# Fitting a minibinder to a Deinococcus acetyltransferase-like protein

The most distinctive residue at this site is a phenylalanine, sitting beside a proline at the start of a helix. The target, an acetyltransferase-like protein from Deinococcus, surrounds this nonpolar patch with a strand, a glycine-rich loop and basic side chains.

Target sequence: MTGDLQVRNDAAQSRYELTQGGEVLGYAEYEAQGDTLDFTHTQVSEEHQGEGLGERLVRGALDDVRAQGQKVIASCPFVGSFIRKHAEYGDLLA

Starting 87-residue binder: DIREFIRRKAERLRRYYRERGSDEGEDFIEYLEEQAGRYLERRDYRRLLRFIRQFFREVRDNFGGENREIERFKRELERRVRREIRR

All structures and outcomes here are computed predictions, plausible but not verified by measurement.

Initially, the binder's second and third helices cover target P77 and F78. Helix 2 also forms salt bridges to target R84 and K85, while helix 3 hydrogen-bonds to the target's H41–V44 strand. Each step starts from the best design so far and is compared with it.

## Step 1: E24D/E30K

E24D/E30K comes out behind in the prediction. Binder loop residue 24 gains a salt bridge to target K85 but remains near the like-charged target E55. On helix 2, K30 gives up E30's bridge to target R84, which may outweigh that gain.

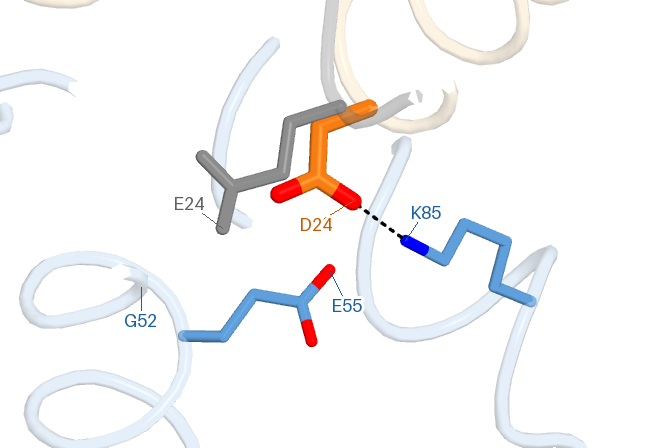
E24D near target G52, E55 and K85, with the old side chain gray, the new one orange and target residues blue. Dashes in these pictures mark polar contacts in a single prediction; the text goes by what most predictions agree on, which may be fewer bonds.

## Step 2: E58L/D61S

E58L/D61S brings a large predicted loss. Both helix 3 carboxylates originally hydrogen-bond to target H41, and E58 also reaches the target T42 backbone. Removing them may loosen the hold on the strand, but there is no reliable pose to inspect.

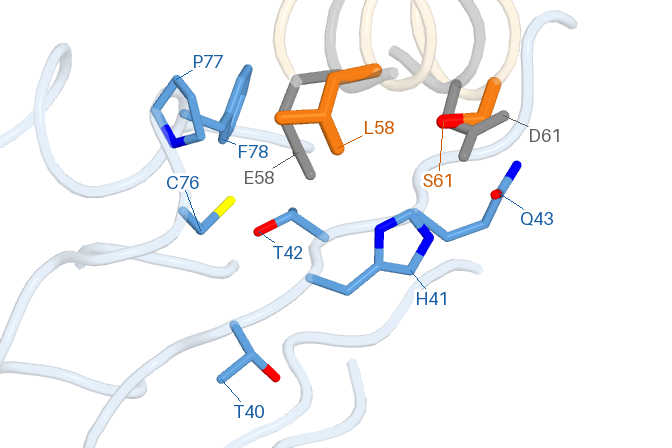
E58L/D61S with target H41, T42, Q43, P77 and F78.

## Step 3: E34Y/F55V

E34Y/F55V underperforms in silico. Binder Y34 still rests against target R84, but that arginine loses its salt bridges to binder positions 30 and 34. V55 keeps touching target P77 with a smaller side chain. Either replacement could be responsible.

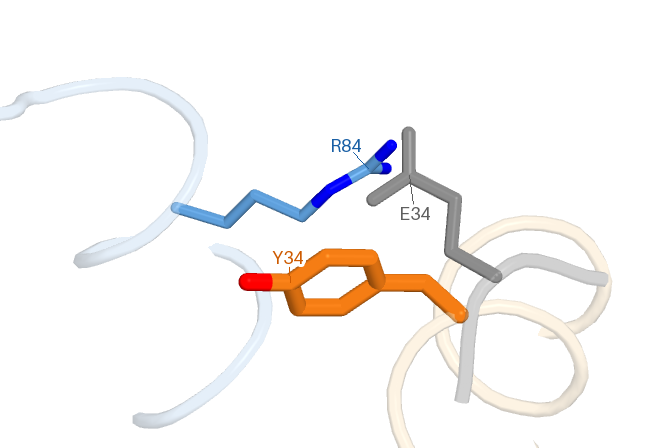
E34Y beside target R84.

## Step 4: E24G/E58S

E24G/E58S comes out ahead in the prediction and is carried forward. Glycine removes an acid near target E55, although binder D23 now approaches that charge. D23 also meets target G52 and forms a backbone hydrogen bond with G50, perhaps helped by glycine's flexibility. S58 surrenders E58's bonds to target H41 and T42, so these are dispensable here.

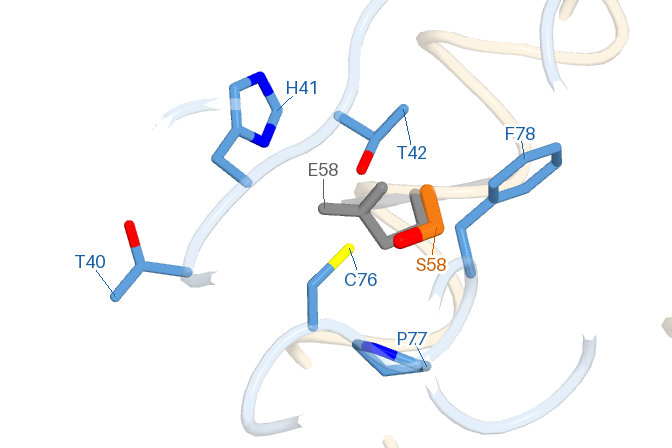
E58S with target H41, T42, C76, P77 and F78.

## Step 5: Q54L/F63P

Q54L/F63P is expected to enhance affinity and becomes the best design so far. The binder repositions: residue 54 moves from target P77 to T40 and S75, and residue 63, at the end of helix 3, leaves target F78 for E46 and Q49. Binder D23 loses its loop contacts. In apparent compensation, binder R50 pairs with target E31 and D38, and binder Y31 bonds to the target A74 backbone.

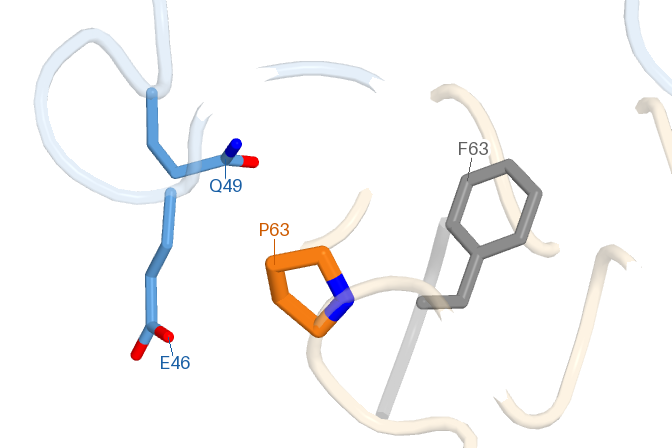
F63P near target E46 and Q49, with the old binder overlaid on the new pose.

## Step 6: S58D/P63F

S58D/P63F falls far behind in the prediction. Binder D58 keeps the bond to target T42 that serine makes in this pose and adds one to H41. F63, however, finds no lasting partner, so losing proline's contacts with target E46 and Q49 may be the cost.

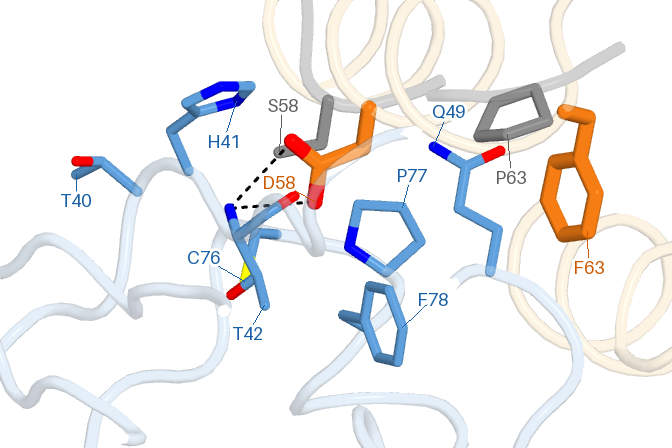
S58D/P63F with target H41, T42, Q49 and P77.

## Step 7: L54Q/N62V

A large predicted loss follows L54Q/N62V. The pair removes the leucine lying against target T40 and S75, along with the amide that bonds to the backbone of target T42 and V44. The binder cannot be placed confidently, leaving the cause uncertain.

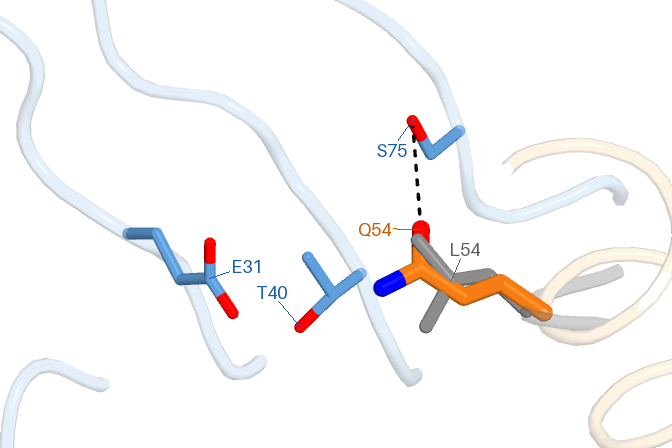
L54Q near target E31, T40 and S75.

## Step 8: R50E/L54A

R50E/L54A is expected to reduce affinity sharply. Reversing the charge at binder position 50 removes salt bridges to target E31 and D38 and a hydrogen bond to S75, while A54 no longer reaches target T40. Glutamate probably suits this acidic patch poorly, though its effect is not isolated.

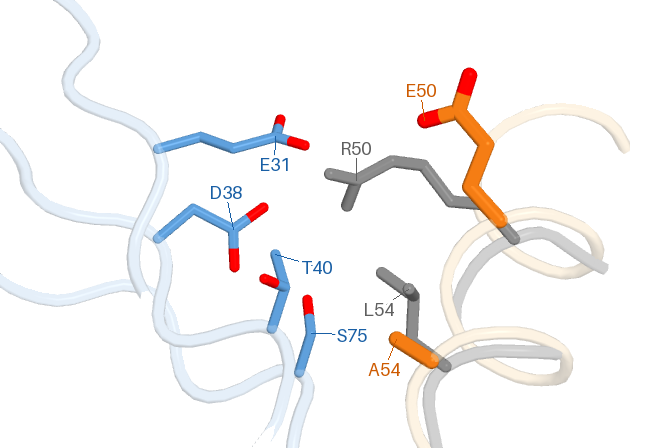
R50E/L54A with target E31, D38, T40 and S75.

## Step 9: E30K/E34D

E30K/E34D leaves the prediction about level and is not kept. Binder K30 touches target R84 without a salt bridge, while D34 preserves the pairing that E34 made. An acid at 34 may be enough for this arginine in this pose.

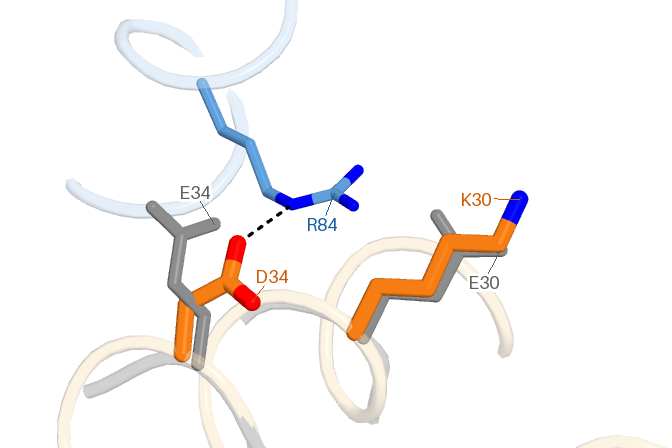
E30K/E34D around target R84.

## Step 10: Y31V/S58Q

Y31V/S58Q gives a predicted loss. Binder V31 still lies against the target helix, but loses tyrosine's contact with R84 and its bond to A74. Binder Q58 keeps the bond to target T42 while binder N62 loses its own, so both helices may be less well anchored.

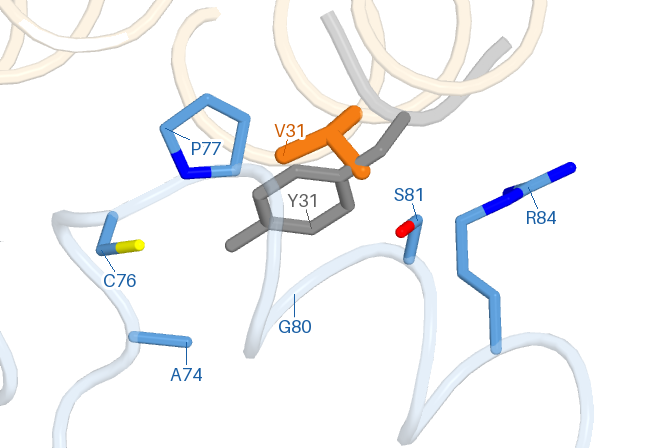
Y31V with target A74, P77, G80, S81 and R84.

## Step 11: L54A/P63I

In silico, L54A/P63I underperforms by a wide margin. Binder A54 still touches target T40 and S75, but I63 does not take over proline's contacts with target E46 and Q49. Binder S58 also loses its bond to target T42. As in step 6, this pose may depend on proline's shape.

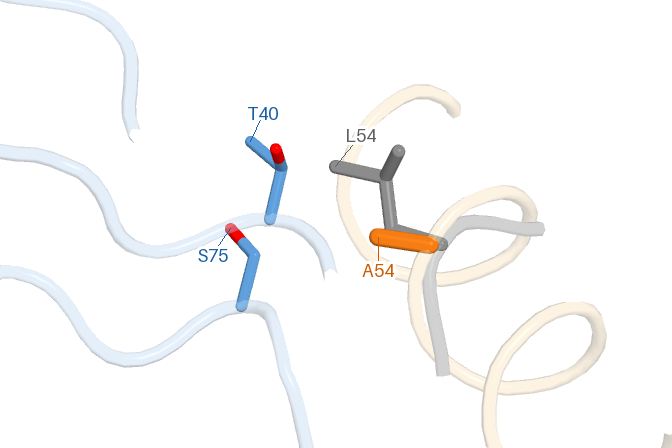
L54A beside target T40 and S75.

## Step 12: N62V/P63F

N62V/P63F outperforms the best design so far in silico, and both replacements are kept. The binder moves again, with V62 and F63 together against target F78. Valine trades asparagine's strand hydrogen bonds for packing against target T42 and a backbone bond to G50. Binder D23 returns to the target's G50–G52 loop, while the bonds from binder Y31 to target A74 and binder R50 to target E31 disappear.

Each replacement appeared earlier in a losing pair, which suggests that its value depends on its neighbours.

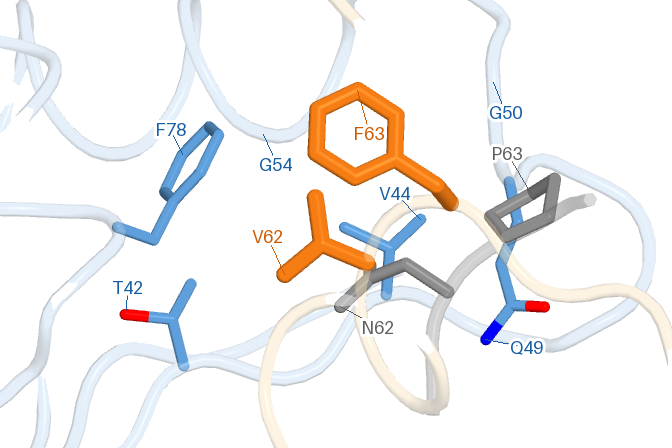
N62V/P63F near target T42, V44, G50 and F78, with the old binder overlaid on the new pose.

## Step 13: G24E/V62N

G24E/V62N comes out far behind in the prediction. Binder N62 regains its bond to target T42, and E24 only grazes target F78. The pose changes and binder D23 leaves the target loop, a loss that the returning polar contacts apparently cannot offset.

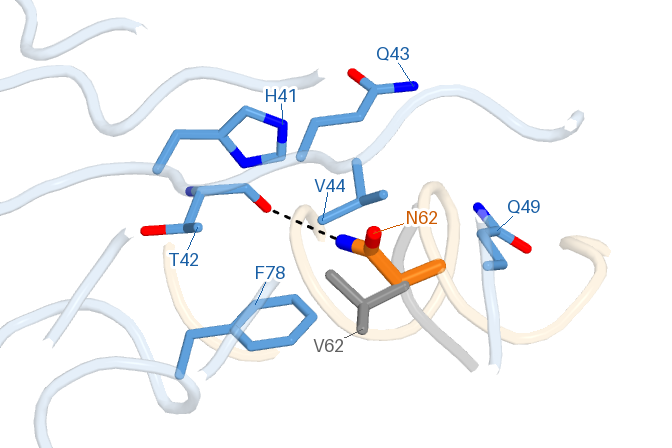
V62N near target T42, V44 and F78, with the old binder overlaid on the new pose.

## Step 14: E34D/D61P

For E34D/D61P, the predicted loss is large. Binder D61 engages target H41, Q43, V44 and Q49, whereas proline, lacking both a carboxylate and a backbone NH, holds none of them. D34 scarcely reaches target R84, and binder D23 again leaves the loop as the pose moves.

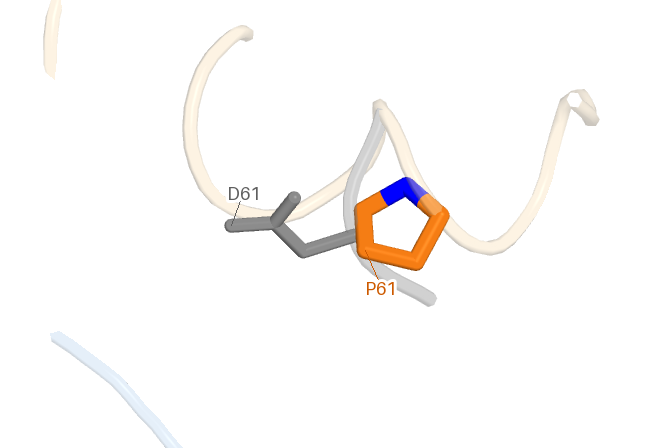
D61P with the old binder overlaid on the new pose and no target residue near enough to draw.

## Step 15: L54A/S58D

L54A/S58D makes little predicted difference and is not adopted. Alanine retains leucine's contact with target P77. Binder D58 bonds to the target F78 backbone, while binder D61 loses its packing against target H41, so the changes may cancel.

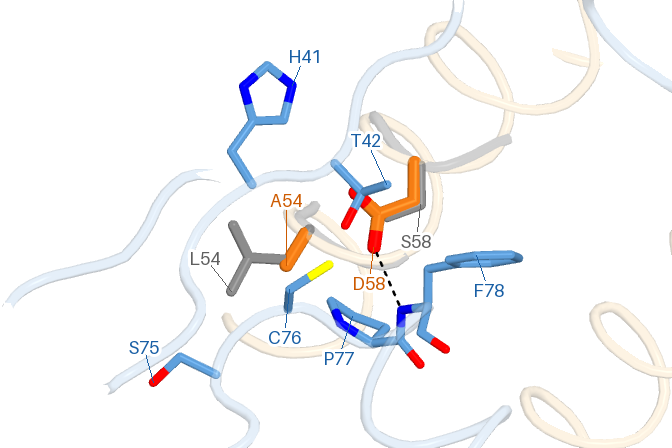
L54A/S58D with target H41, P77 and F78.

## Step 16: F28Y/V62N

F28Y/V62N is expected to reduce affinity greatly. Binder Y28 keeps target P77 and F78 but loses S81. N62 bonds to target T42, the binder shifts, and its D23 lets go of the target loop. The resemblance to step 13 points toward V62N, although neither step tests it alone.

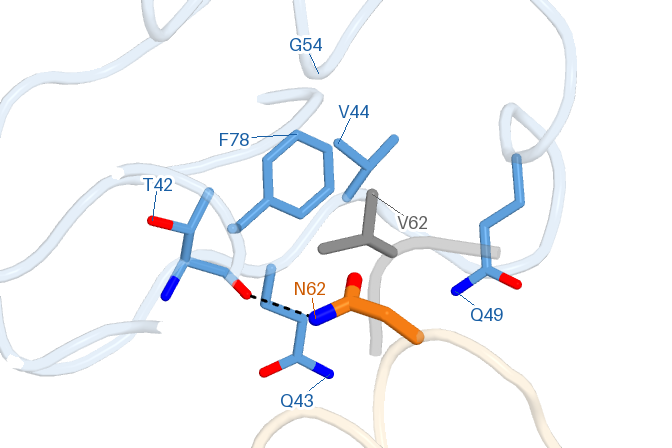
V62N with target T42, Q43, V44, Q49 and F78.

## The final design and what this target wants

The overall best comes from step 12 and is far ahead of the start in the prediction, with a confidently modelled interface. It carries G24, L54, S58 and V62 (E24G/Q54L/E58S/N62V), with position 63 back to phenylalanine.

Final sequence: DIREFIRRKAERLRRYYRERGSDGGEDFIEYLEEQAGRYLERRDYRRLLRFIRLFFRSVRDVFGGENREIERFKRELERRVRREIRR

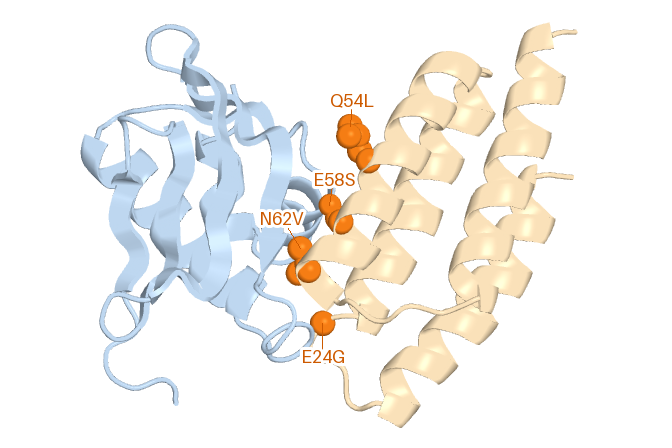
The final complex, with the target pale blue, the binder pale orange and side chains that differ from the start as orange spheres.

The predictions favor a nonpolar cover over target P77 and F78, built from binder aromatics F28, Y31, F51, F55 and F63, plus valine at 62. Binder positions 54 and 58 allow some latitude in the final pose, where alanine with aspartate does about as well as leucine with serine.

Around that core, they favor binder R57 and D61 at target H41, and binder acids at 27 and 34 facing target K85 and R84. Glycine at binder position 24 accompanies D23's backbone bond to target G50.

The predictions argue against proline at binder position 61, asparagine at 62 in the final pose, and stripping target R84 of all its acidic partners. Shrinking binder Y31 or F55 to valine also accompanies losses. Because the replacements come in pairs, each of these preferences remains an inference.